A binder for this site on a bacterial B12-binding domain-containing protein has to satisfy two kinds of chemistry at once. A loop rich in proline, glycine and leucine offers a nonpolar surface, while the helices and strand beside it present charged and polar groups that are costly to take out of water unless they find new partners. The binder considered here is a nanobody.

Target sequence: MSQERIKVLLAKKKIDVHGRGTKLIARELRDAGMEVVYFRFGVVEEIAEAALQEDVDVVAVSIMTSGQMQVARELIPALKERGMTDVLVIMGGIIPEVDFEPLRELGVHRCFPPGLPGGVVADYIRENVGTATLA

Starting nanobody: QVQLVESGGGSVQAGGSLRLSCAASGVTSAIQDMGWFRQAPGKQREFVAAIIIRTGRTYYADSVKGRFTITRDNAKNTMYLQMDSLKPEDTAVYYCNAFTSGPGVPPRDYWGQGTQVTVSS

Here is the predicted structure of the unmutated complex.
């Protein structure tokens, strides 16, 4: 029986020059036993392309500036177009709470409030990755 | 749906202790994790502590490690934050948070109304 590590694509915009929090989350997820691909994107389709190429279980997008709604509107269809319908999609960073429900309606499985440690994120991933769909 | 009510805030001198409570009601069986955040005037809300309901695993911000302890009484659906060795920089409104998910329960964060903690030097 193969021992599969959960594989996470952790994506942030190339333009967001302050990535210390995202790198910390990457380290914390790796410490929790996950394989983490740290990915900087220019356009949202690049996230979906990388997710397919890496055959990830999770797409996690770090939002350090605005744009979370547009990212979700573009990312969810782009993943579906590539047949990646069993992937868990999460967002974190600086996201207004008023957007949490609209993001879930677009297909983002969970938005994390700012400052949650990567261990909490890792525990969520373990509990939910086996049942996630982008139906 | 879940309602969260914080209590236990107040004023204390530096070096003192306070114990915050967060009572949860409603669909509490769907809670997957709970935590405390705090917000000082003019600052962004920041993480303080979290507890994972299924495993009991706890997490703390570096600024409070060794001074604060998060616990949960499953029978009372109540989470606690024991705050020892309080410092003036701990002054903030403290918010209880819970995340719910499960069969027939949409994923959602819930927040309490907040309780004020003031630590004077």
């Amino acid at each position: 029986m193969s021992q599969e590590r959960i594989k996470v694509l952790l994506a942030k915009k190339k333009i967001d020059v302050h990535g210390r929090g995202t790198k910390l989350i990457a380290r914390e997820l790796r410490d929790a036993g996950m394989e983490v691909v740290y990915f900087r994107f220019g356009v949202v389709e690049e996230i979906a392309e990388a997710a397919l190429q890496e055959d990830v279980d999770v797409v996690a997008v770090s939002i350090m500036t605005s744009g979370q709604m547009q990212v979700a509107r573009e990312l969810i269809p782009a993943l579906k177009e590539r047949g990646m319908t069993d992937v868990l999609v999460i967002m974190g960073g600086i996201i207004p709470e008023v957007d949490f429900e609209p993001l879930r309606e677009l297909g983002v499985h969970r938005c994390f409030p700012p400052g949650l440690p990567g261990g909490v994120v890792a525990d969520y991933i373990r509990e939910n990755v086996g049942t996630a769909t982008l139906a | 749906q879940v309602q969260l009510v914080e209590s236990g805030g107040g004023s204390v001198q530096a070096g003192g202790s306070l114990r915050l409570s967060c009572a949860a009601s409603g669909v509490t069986s769907a809670i997957q994790d709970m935590g405390w955040f705090r917000q000082a005037p003019g600052k962004q809300r920041e993480f303080v502590a979290a507890i994972i309901i299924r495993t009991g695993r706890t997490y703390y911000a570096d600024s409070v490690k060794g001074r604060f302890t998060i616990t949960r009484d499953n029978a009372k659906n109540t989470m606690y934050l024991q705050m020892d060795s309080l410092k003036p920089e701990d002054t903030a409104v403290y918010y209880c948070n819970a995340f719910t998910s499960g069969p027939g329960v949409p994923p959602r964060d819930y927040w309490g109304q907040g309780t004020q903690v003031t630590v004077s030097s």

Every structure and binding outcome described here is a computational prediction, and none has been measured.

In the starting model, binder residues F37, F47 and Y59 cover the target's nonpolar stretch from P113 to V120, and binder F99 rests against target R110 and Y124. Binder D33, R45, R54 and R57 form salt bridges with target R110, E97, E127 and D123, respectively. Each mutant is made from, and compared with, the best design so far, called the reference.

## Mutant 1: D to K at position 109

Changing D to K at position 109, in CDR3, is predicted to have little effect on affinity. The aspartate only grazes target R104 and R110, whereas the lysine lies against target F100 and makes a backbone hydrogen bond to E97.

The whole nanobody also shifts. Binder S101, G102 and V105 gain hydrogen bonds to target R104, but binder R45 loses its salt bridge, F37 leaves target P113, and F99 leaves target Y124. The gains and losses may roughly cancel. The starting design remains the reference.

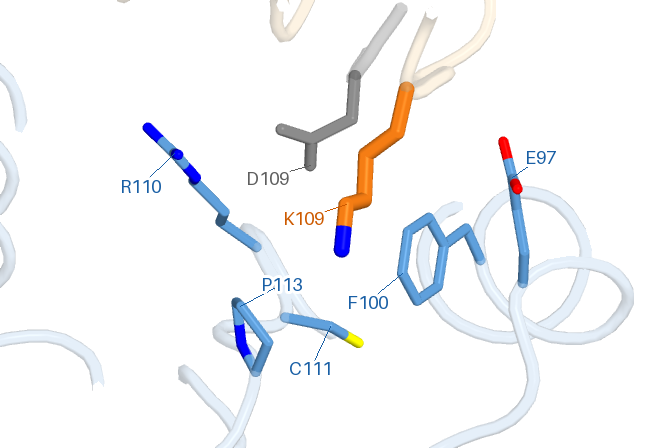
D to K at position 109, with the old side chain in gray, the new one in orange, and target E97, F100, R110, C111 and P113 in blue. Only one of the repeated predictions is pictured each time, with dashes for its possible hydrogen bonds; the text counts only contacts that most of the models share.

## Mutant 2: P to N at position 107

Replacing P with N at position 107, also in CDR3, improves predicted binding relative to the reference. Both residues make a backbone hydrogen bond to target R104. Asparagine gives up the proline's packing against that arginine and adds a hydrogen bond to the backbone of target H109. Proline has no polar side-chain group to offer, so the new bond plausibly accounts for the gain. This mutant becomes the reference.

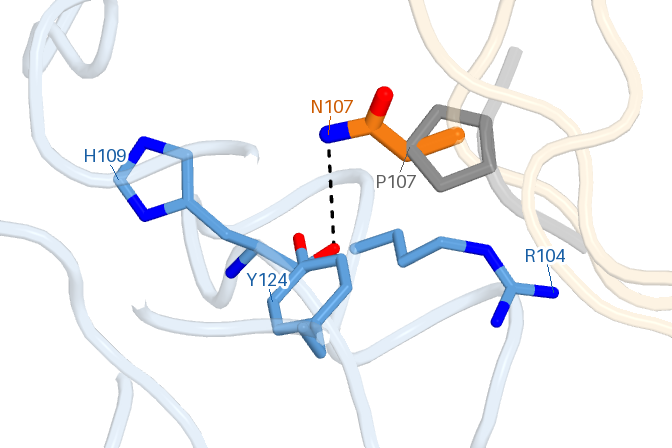
P to N at position 107, with target R104, H109 and Y124.

## Mutant 3: S to Q at position 101

The mutant with S to Q at position 101 is expected to gain affinity. At this CDR3 position, serine forms a hydrogen bond with target N128. Glutamine keeps that partner and also reaches target Y124, both packing against it and bonding to it. The longer amide side chain appears to be worth more than the bond that binder Q32 loses to target N128. The mutation is carried forward alongside N107.

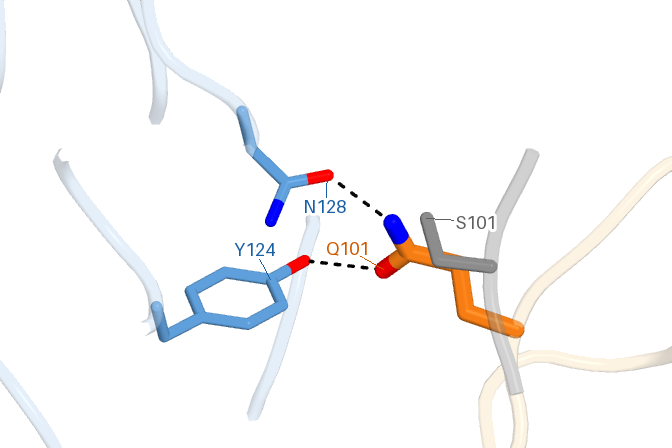
S to Q at position 101, with target Y124 and N128.

## Mutant 4: F to M at position 99

Following F to M at position 99, in CDR3, modelled binding is sharply reduced. Methionine touches target R110 and Y124 just as phenylalanine does, so the contacts alone do not explain the loss. One possibility is that a rigid, flat ring fits against arginine and tyrosine better than a flexible chain can. The reference keeps F99.

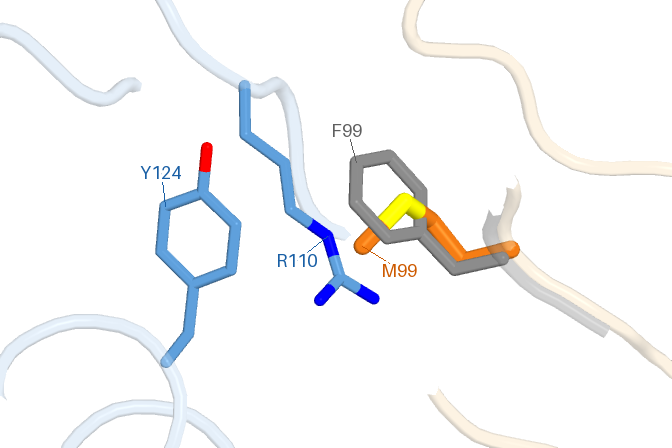
F to M at position 99, with target R110 and Y124.

## Mutant 5: Q to L at position 101

The computed outcome of Q to L at position 101 is a loss of binding. Leucine is close to glutamine in size, but its side chain cannot form hydrogen bonds. The bonds to target Y124 and N128 disappear, along with the packing on Y124, and leucine settles against target H109 instead. Taken with the serine result, this suggests that the position needs both reach and polarity. Q101 stays.

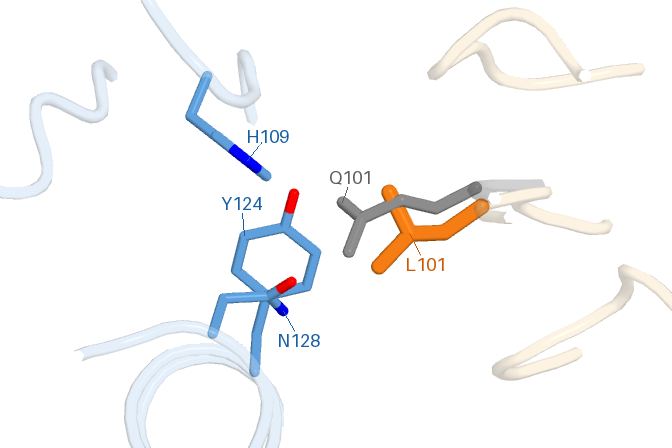
Q to L at position 101, with target H109, Y124 and N128.

## Mutant 6: F to N at position 99

For F to N at position 99, the prediction points to a large affinity loss. The small, polar asparagine still meets target R110 but no longer reaches Y124, and binder F47 loses contact with target G115. New hydrogen bonds appear from binder Q32 to target N128 and from binder N107 to target Y124, but they apparently cannot make up for the missing ring. The mutation is dropped.

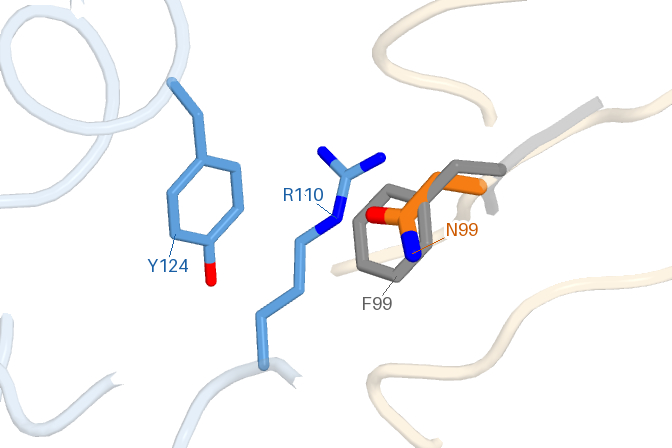
F to N at position 99, with target R110 and Y124.

## Mutant 7: F to G at position 99

Changing F to G at position 99 greatly reduces predicted binding. With no side chain, the residue has only a faint contact with target R110 and none with Y124. Other packing appears, with binder Q32, P106 and N107 against target Y124, E101 and R110, respectively. Even so, glycine probably leaves a gap in the interface and may loosen CDR3. The reference is unchanged.

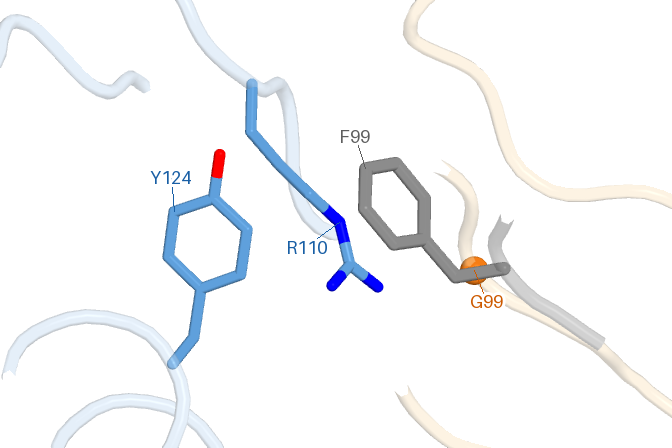
F to G at position 99, with target R110 and Y124.

## Mutant 8: D to E at position 33

The mutant with D to E at position 33, in CDR1, is predicted to bind more tightly. Both acids form a salt bridge with target R110. Elsewhere, binder R57 stops packing against target D123, as does binder Q101 against target Y124, although their polar interactions persist. The contacts therefore give no clear reason for the gain. Glutamate's extra methylene may let its carboxylate meet the arginine at a better distance or angle. E33 joins Q101 and N107 in the reference.

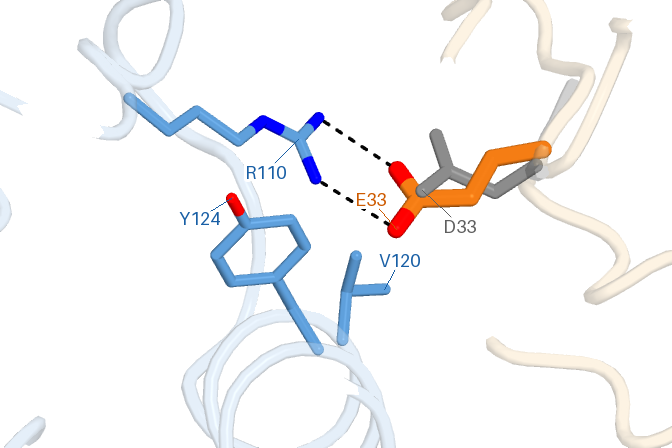
D to E at position 33, with target R110, V120 and Y124.

## Mutant 9: Y to L at position 59

After Y to L at position 59, in CDR2, computed binding falls steeply. Leucine preserves the tyrosine's packing on target P117, G119 and V120, but it loses the hydrogen bonds to target D123 and the backbone of G119. Nonpolar contact alone seems insufficient here. The tyrosine hydroxyl is the likely difference, though this mutation also removes the ring and cannot separate the two. Y59 is retained.

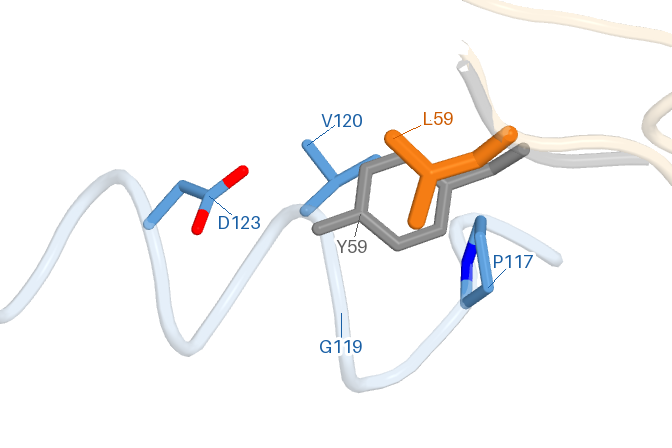
Y to L at position 59, with target P117, G119, V120 and D123.

## Mutant 10: R to K at position 54

The predicted result of R to K at position 54, in CDR2, is essentially no change in binding. Lysine, like arginine, lies along target E127 and forms a salt bridge with it, so either long, positive side chain seems to serve. With no clear gain, the reference keeps R54.

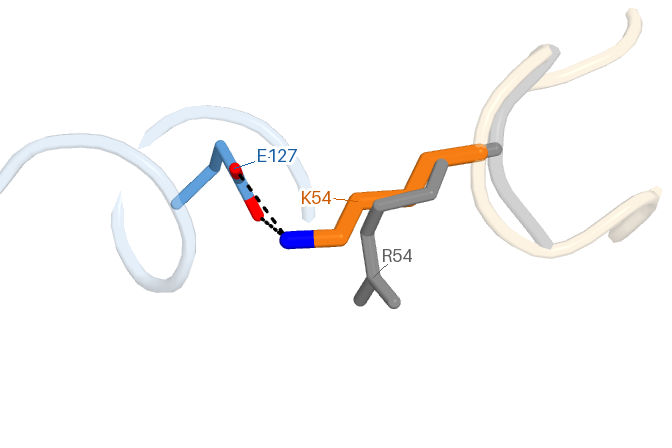
R to K at position 54, with target E127.

## Mutant 11: F to Q at position 99

For F to Q at position 99, the model indicates a severe loss of affinity. Glutamine maintains contact with target R110 but not Y124. The disturbance also spreads: binder Q101 loses its hydrogen bond to target Y124, and binder D109 and W111 both come away from target P113. The phenyl ring may therefore help position its neighbours as well as make its own contacts. F99 stays.

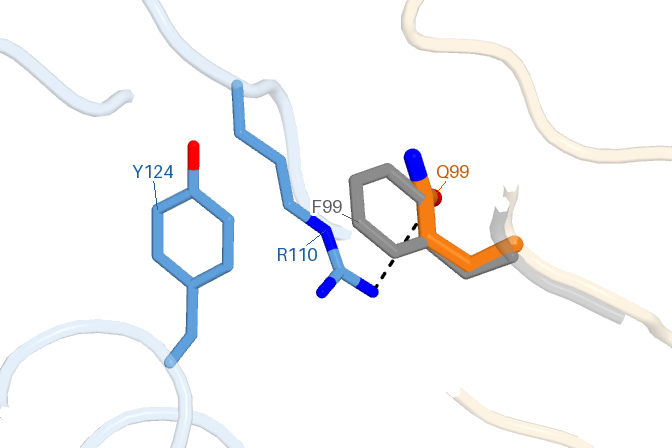
F to Q at position 99, with target R110 and Y124.

## Mutant 12: R to H at position 54

Changing R to H at position 54 does almost nothing to predicted binding. Histidine is shorter and mostly uncharged at neutral pH, and it only brushes target E127, with no salt bridge. Since arginine, lysine and histidine fare alike, that bridge probably contributes little, as often happens when water competes well for both charges. The reference is unchanged.

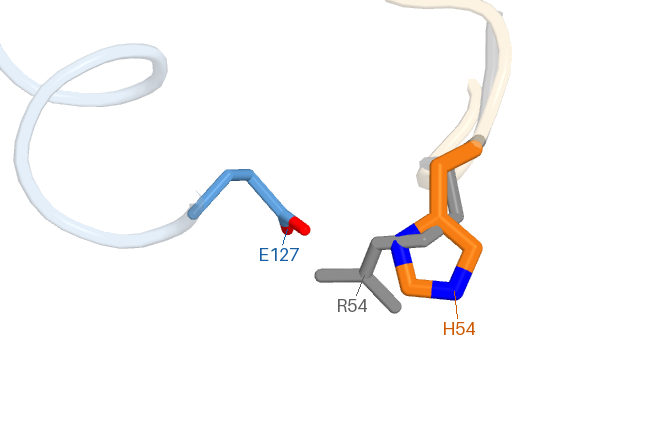
R to H at position 54, with target E127.

## Mutant 13: D to Y at position 109

The mutant with D to Y at position 109 is expected to lose affinity. In the current reference, the aspartate sits against target P113. Tyrosine keeps this contact, adds target F100 and forms a hydrogen bond with target R110.

Its neighbours rearrange as well. Binder Q101 trades its bond to target N128 for one to the backbone of target H109 and regains packing on target Y124, while binder P106 meets target E101. However, binder R45 loses its salt bridge to target E97, and binder F99 parts from target Y124. Making room for the ring seems to cost more than the new contacts return, and D109 is kept.

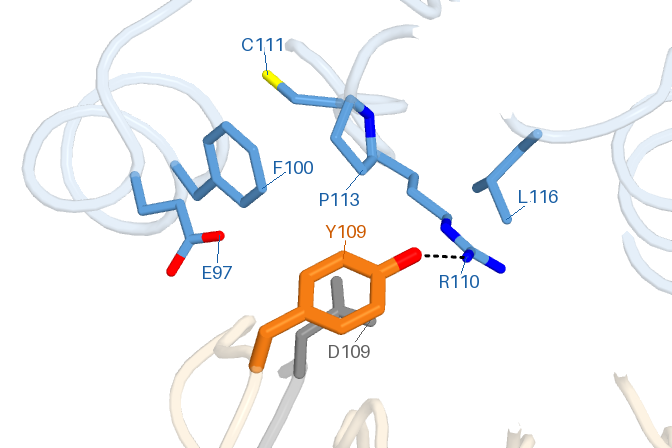
D to Y at position 109, with target E97, F100, R110, C111, P113 and L116.

## Mutant 14: R to K at position 108

Following R to K at position 108, in CDR3, modelled binding is about the same. The arginine forms a salt bridge with target E101 but also lies near the positive charge of target R104. Lysine makes no lasting contact with the target, so an attraction and a repulsion vanish together and may offset each other. The reference retains R108.

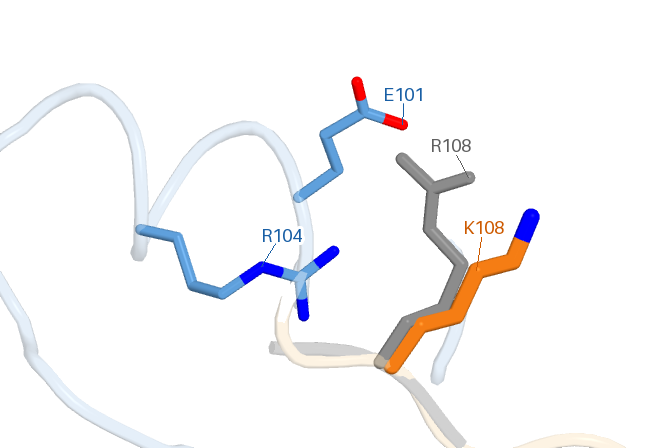
R to K at position 108, with target E101 and R104.

## Mutant 15: D to W at position 109

The computed outcome of D to W at position 109 is a large loss of binding. Tryptophan extends the aspartate's contact with target P113 to F100 and L116, and binder N107 gains packing on target R104. Meanwhile, binder Y59 and W111 lose their packing on target P117 and E97, respectively, and binder R108 loses its salt bridge. All three larger residues tried here disrupt contacts elsewhere. Flexible lysine breaks even in the starting design, whereas rigid rings appear harder to accommodate. The mutation is dropped.

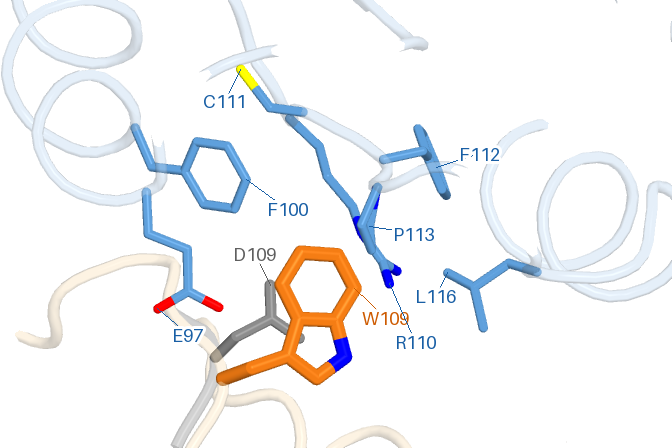
D to W at position 109, with target E97, F100, R110, C111, F112, P113 and L116.

## Mutant 16: R to S at position 57

For R to S at position 57, in CDR2, the prediction is lower affinity. Arginine forms a salt bridge with target D123 despite lying near the like charge of target R126. Serine scarcely reaches D123, and losing the bridge seems to outweigh any relief from repulsion. R57 stays.

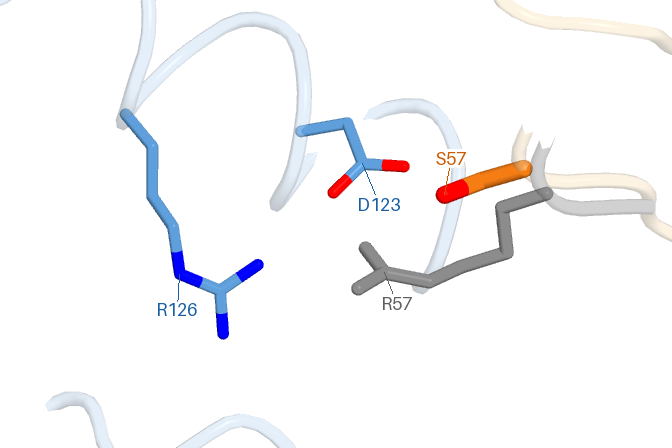
R to S at position 57, with target D123 and R126.

## The resulting design

The best design carries three mutations: D to E at position 33, S to Q at position 101 and P to N at position 107. Its predicted binding is far better than that of the starting nanobody, and its interface is modelled with confidence.

Final sequence: QVQLVESGGGSVQAGGSLRLSCAASGVTSAIQEMGWFRQAPGKQREFVAAIIIRTGRTYYADSVKGRFTITRDNAKNTMYLQMDSLKPEDTAVYYCNAFTQGPGVPNRDYWGQGTQVTVSS

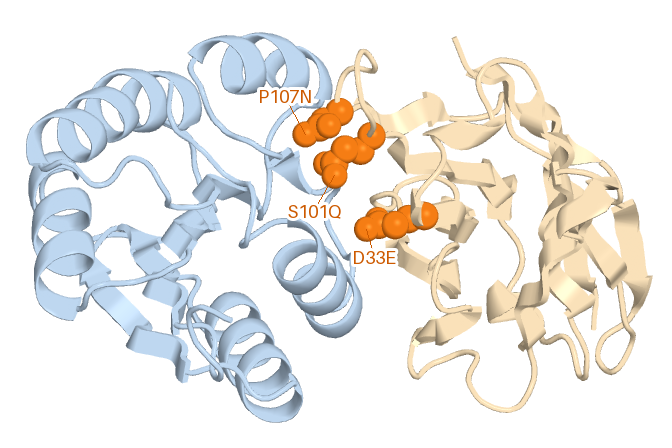
The whole final complex, with the target in pale blue, the binder in pale orange and the side chains that differ from the start as orange spheres.

## What this target wants from a binder

The predictions favor two aromatic anchors on the binder: phenylalanine at position 99, against target R110 and Y124, and tyrosine at position 59, which covers target P117, G119 and V120 while bonding to G119 and D123. Every replacement tried at either position brings a large predicted loss. Binder framework residues F37, F47 and W111 also cover the nonpolar loop, and R45 pairs with target E97, although no mutant tests these four directly.

Around the anchors, the models favor polar side chains of suitable length: glutamate at 33 for target R110, glutamine at 101 for target Y124 and N128, asparagine at 107 for the backbone of target H109, and arginine at 57 for target D123. Salt bridges seem to matter less at binder position 54, which tolerates lysine or histidine, and at 108, which tolerates lysine.

The predictions argue against removing either anchor's ring, exchanging hydrogen bonds for purely nonpolar contact at 59 or 101, and shortening 57 to serine. They also disfavor bulky aromatics at binder position 109, where added local contact comes at the expense of the surrounding interface.